# A nanobody against a DUF2383 domain-containing protein

The nanobody covers a largely helical, hydrophobic surface of its target, a DUF2383 domain-containing protein from Cytophagales. Leucine, tryptophan and valine side chains fill the patch, with charged residues alongside.

Target: MTHSREISHLNTLVSLHYDRIACYAQATDLLTPVAKGLDAAPFFAQLAQGCLHAVRELTAEIKRLGGVPAAAQTLGGKTLLLWMEVQTAVSGNALQTIMGSCLRMNRMAVRGYERAMGSQAAFSDTVRQQLLDQKIGLEATSTLIQTYKDLQRSYLVSEQV

Starting nanobody: QVQLQESGGGLVQAGGSLRLSCAASGQSFGTRSFGWFRQAPGKEREFVALIFGEGDITYYADSVQGRFTISRDNAETTVYLQMNSLKPEDTAVYYCAAFERSPRRKGELDVYWGQGTQVTVSS

Predicted complex (target, then binder):
Amino acid sequence: MTHSREISHLNTLVSLHYDRIACYAQATDLLTPVAKGLDAAPFFAQLAQGCLHAVRELTAEIKRLGGVPAAAQTLGGKTLLLWMEVQTAVSGNALQTIMGSCLRMNRMAVRGYERAMGSQAAFSDTVRQQLLDQKIGLEATSTLIQTYKDLQRSYLVSEQV
Amino acid sequence: QVQLQESGGGLVQAGGSLRLSCAASGQSFGTRSFGWFRQAPGKEREFVALIFGEGDITYYADSVQGRFTISRDNAETTVYLQMNSLKPEDTAVYYCAAFERSPRRKGELDVYWGQGTQVTVSS
Repeated sequence: MTHSREISHLNTLVSLHYDRIACYAQATDLLTPVAKGLDAAPFFAQLAQGCLHAVRELTAEIKRLGGVPAAAQTLGGKTLLLWMEVQTAVSGNALQTIMGSCLRMNRMAVRGYERAMGSQAAFSDTVRQQLLDQKIGLEATSTLIQTYKDLQRSYLVSEQV
Repeated sequence: QVQLQESGGGLVQAGGSLRLSCAASGQSFGTRSFGWFRQAPGKEREFVALIFGEGDITYYADSVQGRFTISRDNAETTVYLQMNSLKPEDTAVYYCAAFERSPRRKGELDVYWGQGTQVTVSS
């Protein structure tokens, strides 16, 4: 029997994490010149490492099922990254654009988990718990991104002349 | 380097349509990304639509999704914004923009703006 439904859902999740990794890398590049207090590079590197951990777990299950792990981002993620770069260039509010885009990227990933767990795919209880744990981690990451955004806004307001 | 000239704006009744044009001069039209932005009085300039270089991938603001279509004609070096089902909330000056990756700074884009064209949608 093939495991094509399971492999397809898991590969979508891998691609969504690649979208998140790329978003955090771009956010680092765009925010490093302007970030205050808490440096952007170590913040986003920590978030990217969480994505890589999830990718390793998903990849292991895909291989166990006889599938080939995805290596590419989703089209939607690539499009959002291009939009983020353009909007940052034209907006006077780079912080809002960049952090909002990272939050939207995370919501896309959460929806991917919800679709996988709500599907007719035949995941084992162990894999279902793994997916739930990864989704909880995504939701915690959204809180960290919101907190970092709020901290950066506080620094920007306090620097008025 | 890049000069942009918008046209096609005007007064239209709600529910109507307009097609904006943005004539571009300068090099590399076919590989360049373009966008439309708009600014209503007393508001900040807001994103409307983008068309990306190779592949003509497009992206739209939620407020215009399904009503507006960005496109381009490489032979005419012109970018278009087809605006259907117009609402009074679409009233603004519409600006064409062209984007070029900065060779000096990673992650930065150089932006070239047109002069704008007024769109007024009456109820």

Numbering is sequential along each chain, with no antibody scheme. Initially, the binder's CDR2 lies over target L75, T79, L82, W83 and V86, while CDR3 meets D29, E85, V86, A89 and V90. Binder framework residues also cover W83 and V90.

All structures, and all verdicts on whether a change helps, hurts or preserves binding, are computed rather than measured. Each variant is made from and compared with the incumbent, the best design so far. Changes always refer to the binder.

## 1. F99→K

F99 in CDR3 rests against target V86 and V90. With lysine, the variant ranks far lower. The model cannot place it reliably, probably because a charged side chain suits these valines poorly.

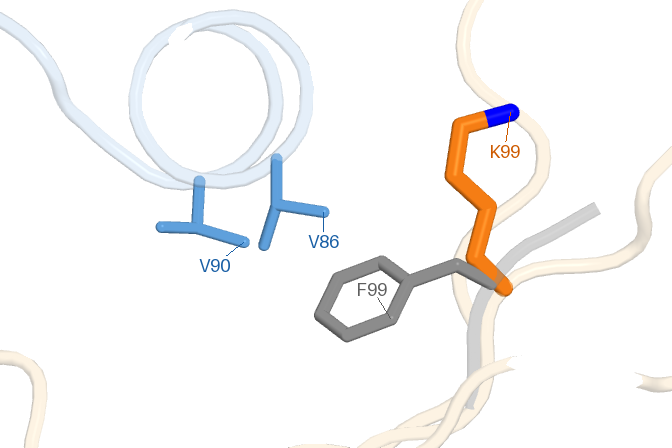
F99→K laid onto the earlier pose near V86 and V90, with the old side chain gray, the new one orange and target residues blue. Throughout, dashed lines are the polar contacts of just the one model drawn; the description keeps to bonds found in a majority of the models.

## 2. S33→H

S33 in CDR1 has no consistent contact with the target. The modelled interface improves greatly with histidine, and this variant becomes the incumbent. H33 only grazes target L82 and E85. It may fill a gap or support neighbouring loops, but such light contact does not explain so large a gain.

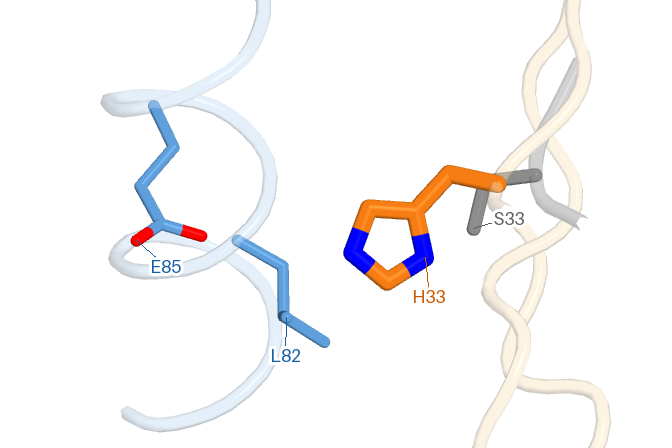
S33→H beside target L82 and E85.

## 3. F99→Q and V111→T

In CDR3, F99 covers target V86 and V90, and V111 meets A89 and V90. The variant is much less likely to bind, by the model, which finds no dependable pose. Both changes bring polar groups to a nonpolar patch, a plausible cause, though their effects cannot be separated.

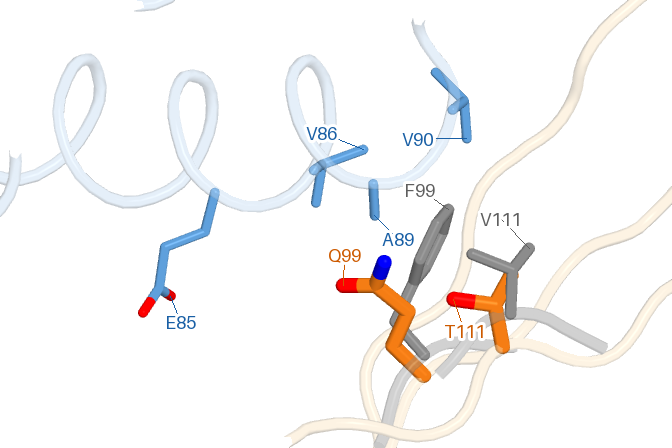
F99→Q and V111→T laid onto the earlier pose near target E85, V86, A89 and V90.

## 4. L109→F

L109 in CDR3 lies against target E85 and V86. Phenylalanine is predicted to be very harmful. It keeps those neighbours and reaches A89, while binder K106 stops resting against target D29. The ring may be too bulky here, despite its wider contact.

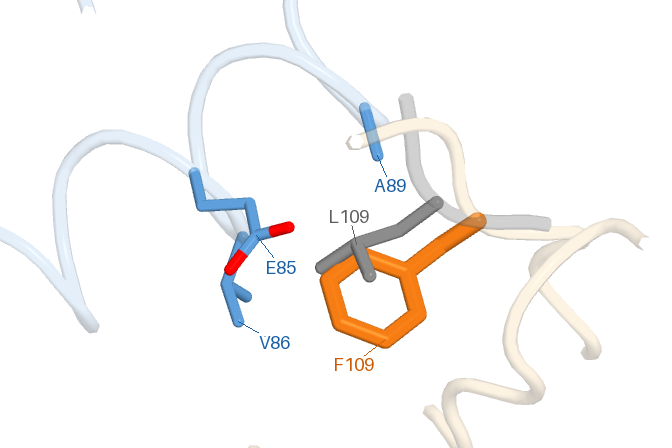
L109→F beside target E85, V86 and A89.

## 5. G55→F

G55 in CDR2 makes no lasting contact with the target. This variant ranks far lower. F55 finds no partner either, so contacts do not explain the loss. Glycine may permit a loop shape that phenylalanine strains.

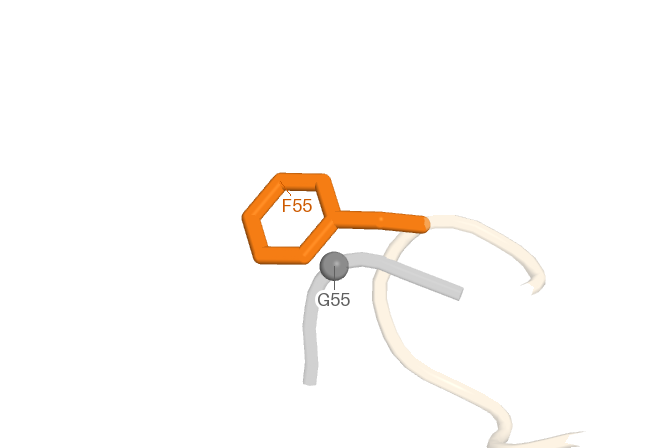
G55→F, with no target residue close enough to draw.

## 6. L109→P

Proline replaces the CDR3 leucine that touches target E85 and V86. A much weaker binder is expected, and its placement is uncertain. Proline shortens the side chain and restricts the backbone, either of which could spoil the fit.

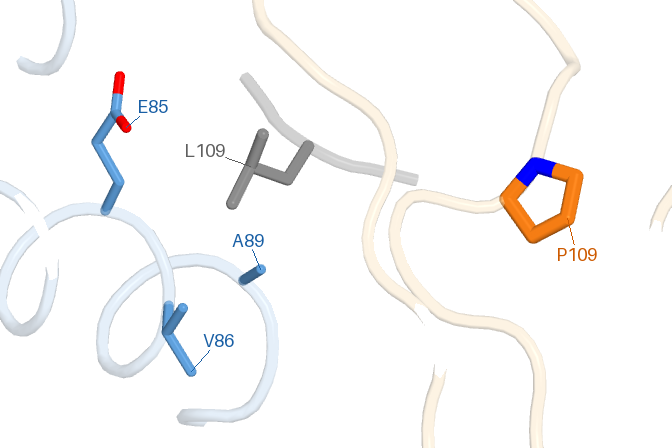
L109→P laid onto the earlier pose near target E85, V86 and A89.

## 7. F99→Y and E108→M

F99 sits on target V86 and V90, while E108, also in CDR3, brushes L30. The pair is predicted to be very harmful. No trustworthy pose emerges. Tyrosine's hydroxyl may be unwelcome among the valines, but the methionine could equally be responsible.

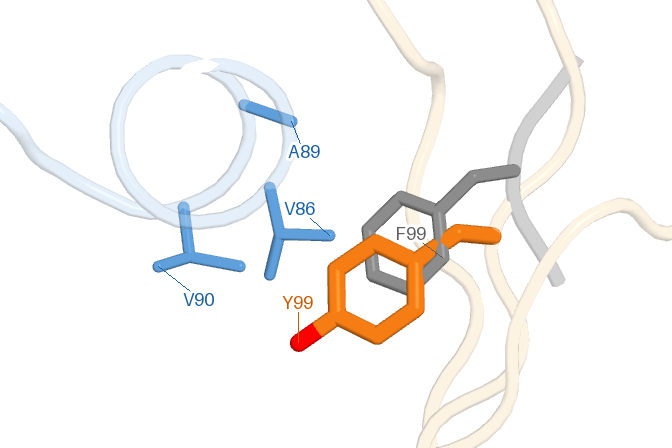
F99→Y near target V86, A89 and V90.

## 8. G107→H

G107 in CDR3 only skims target L30 and E85. With histidine the variant ranks higher and is the new incumbent. H107 settles against target Q26, D29, L30 and E85 and forms a hydrogen bond with E85, although binder K106 no longer lies against D29. A ring that both fills space and hydrogen-bonds seems well suited to this partly polar rim.

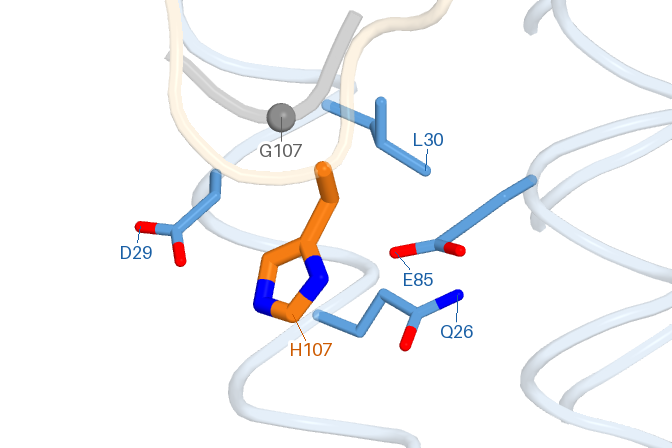
G107→H among target Q26, D29, L30 and E85.

## 9. L109→F

With H107 present, phenylalanine again replaces the leucine next to target E85 and V86. The modelled interface deteriorates sharply. F109 touches the same residues as leucine, so the problem is presumably shape, which the neighbouring histidine does not remedy.

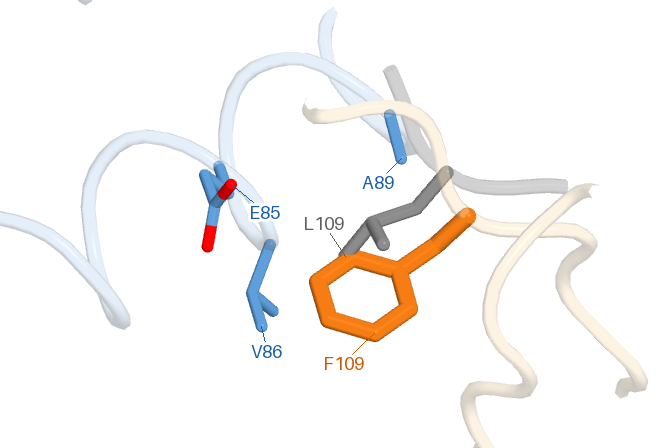
L109→F near target E85, V86 and A89.

## 10. G55→F and L109→F

This variant changes G55, which stays clear of the target, and L109, which meets E85 and V86. It is far less likely to bind, by the model. F55 remains unengaged and F109 keeps leucine's partners. Binder F52 gains target T79, while binder R105 loses target P33. Each change already ranks poorly alone, and neither appears to rescue the other.

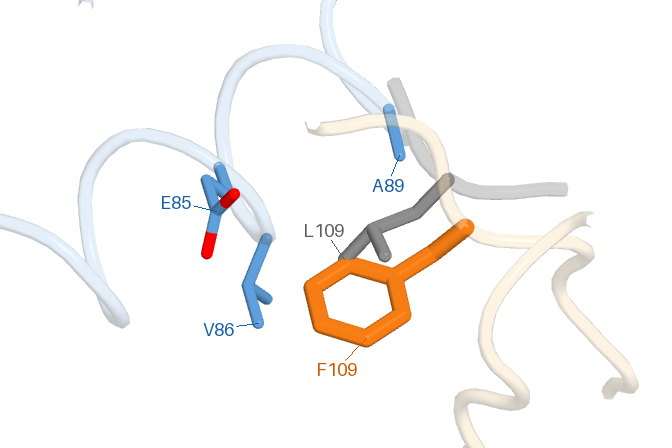
L109→F beside target E85, V86 and A89.

## 11. F99→L

Leucine takes the place of the CDR3 ring covering target V86 and V90. The variant is expected to be a weaker binder, though the drop is milder than with lysine. L99 holds V86 but loses V90. Hydrophobicity apparently preserves part of the fit, while spanning both valines takes phenylalanine's reach.

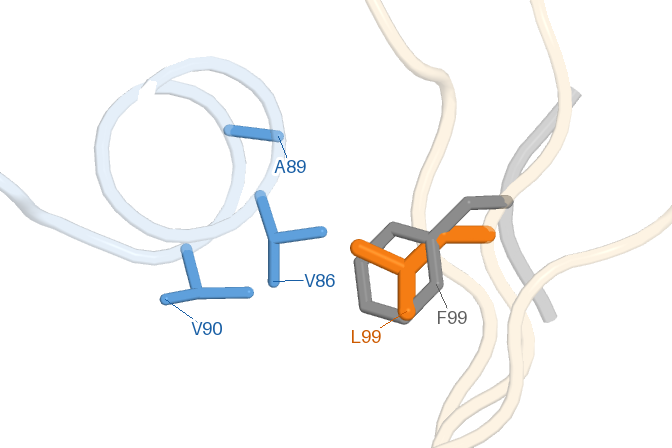
F99→L near target V86, A89 and V90.

## 12. R105→G

R105 in CDR3 leans on P33 in a target loop. Glycine is predicted to be harmless, but brings no gain, so the incumbent stays. The P33 contact disappears, suggesting that it contributes little.

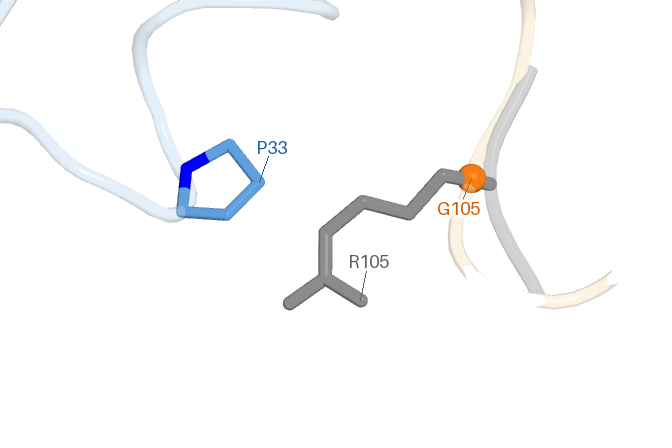
R105→G near target P33.

## 13. F34→V and L50→I

F34 in CDR1 has no regular target partner, and L50 in CDR2 touches W83 and V86. Together the changes are predicted to be helpful, and both are carried forward. V34 remains off the interface, while I50 keeps V86 and gives up W83. Binder F52 now reaches target W83, and binder F99 reaches A89. The aromatic rings may be seated better, but neither change can be credited alone.

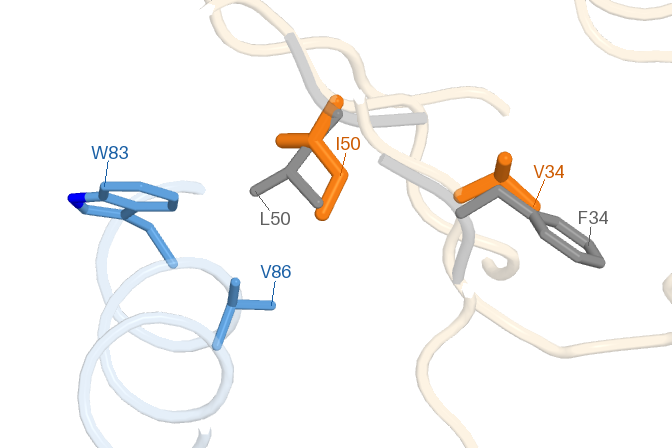
L50→I and F34→V, with target W83 and V86.

## 14. F52→M and E54→Q

In CDR2, F52 covers target L82 and W83, and E54 lightly touches L82. The variant ranks lower. M52 retains only L82, and Q54 disengages. Binder I57 loses target L75 and T79, and binder Y59 loses its hydrogen bond to target R104.

In CDR3, R105 gains contact with target D29, and H107 gains hydrogen bonds to Q26 and D29, the latter involving backbone. The binder may be tilting away from its CDR2 side, though this pair does not isolate the cause.

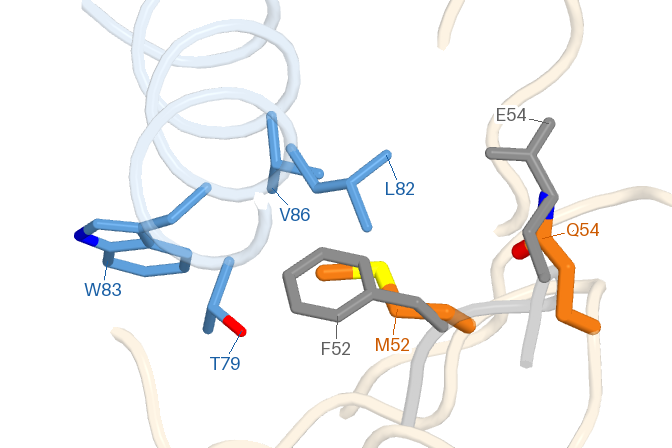
F52→M and E54→Q near target T79, L82, W83 and V86.

## 15. L109→S

Serine replaces the leucine lying against target E85 and V86. The model expects a much weaker binder. S109 hydrogen-bonds to E85, and binder R101 adds close contact there, but V86 loses this neighbour. Taken with phenylalanine and proline, the result suggests a site needing a nonpolar side chain of leucine's size and shape.

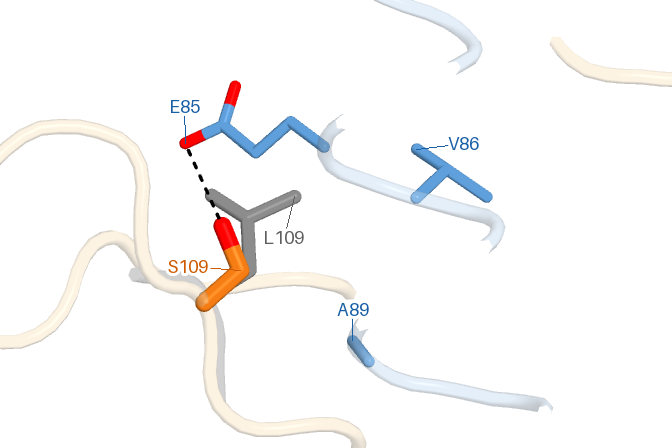
L109→S beside target E85, V86 and A89.

## 16. F52→I

Here the CDR2 ring on target L82 and W83 is changed alone. The modelled interface deteriorates severely. I52 scarcely reaches L82 and loses W83. As in variant 14, binder I57 and Y59 lose their links to L75, T79 and R104, while H107 gains hydrogen bonds to Q26 and D29. The recurrence suggests that F52's ring holds CDR2 against the target, with flexible methionine perhaps a closer substitute than branched isoleucine.

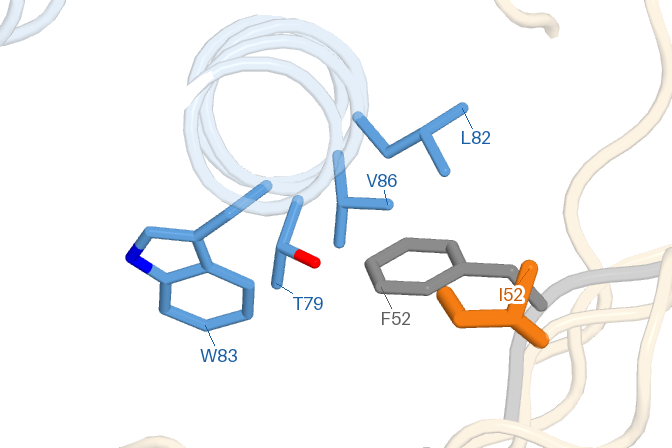
F52→I near target T79, L82, W83 and V86.

## 17. I57→V

I57 in CDR2 touches target L75 and T79. With valine the variant ranks about level, and the incumbent is retained. V57 keeps T79 but falls short of L75, so that contact seems dispensable.

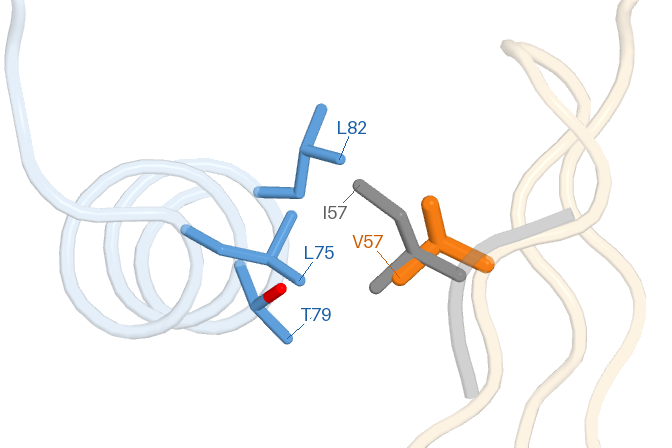
I57→V near target L75, T79 and L82.

## The resulting design

The best design is variant 13, carrying S33→H, F34→V, L50→I and G107→H. It ranks far higher than the start, and its interface is predicted with confidence.

Final nanobody: QVQLQESGGGLVQAGGSLRLSCAASGQSFGTRHVGWFRQAPGKEREFVAIIFGEGDITYYADSVQGRFTISRDNAETTVYLQMNSLKPEDTAVYYCAAFERSPRRKHELDVYWGQGTQVTVSS

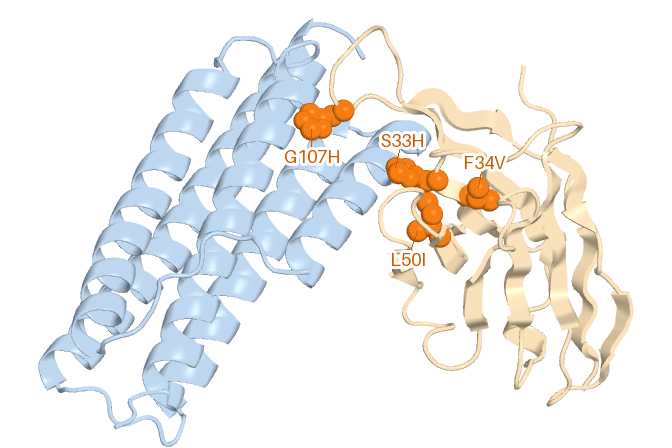
The final complex, with the target pale blue, the binder pale orange and side chains that differ from the start as orange spheres.

## What this target wants

The predictions favor closely fitted nonpolar cover for the helical stretch from target L82 to V90. Binder F52 spans L82 and W83, F99 spans V86, A89 and V90, and L109 fits against E85 and V86. Every variant altering these positions ranks lower. Framework F37, F47 and W113 complete the cover, and Y59 and R101 supply a hydrogen bond to target R104 and a salt bridge to E85, though none of these is varied.

Toward the polar rim, the model favors histidine at binder 107, which in the final design hydrogen-bonds to target D29 and E85. It also favors histidine at 33, for unclear reasons, and V34 with I50 as a pair. Binder 105 tolerates glycine, and 57 tolerates valine.

The predictions argue against charge or a smaller side chain at 99, losing the ring at 52, phenylalanine at 55, and a bulkier, polar or backbone-restricting residue at 109. In these variants, new hydrogen bonds do not make up for lost hydrophobic fit.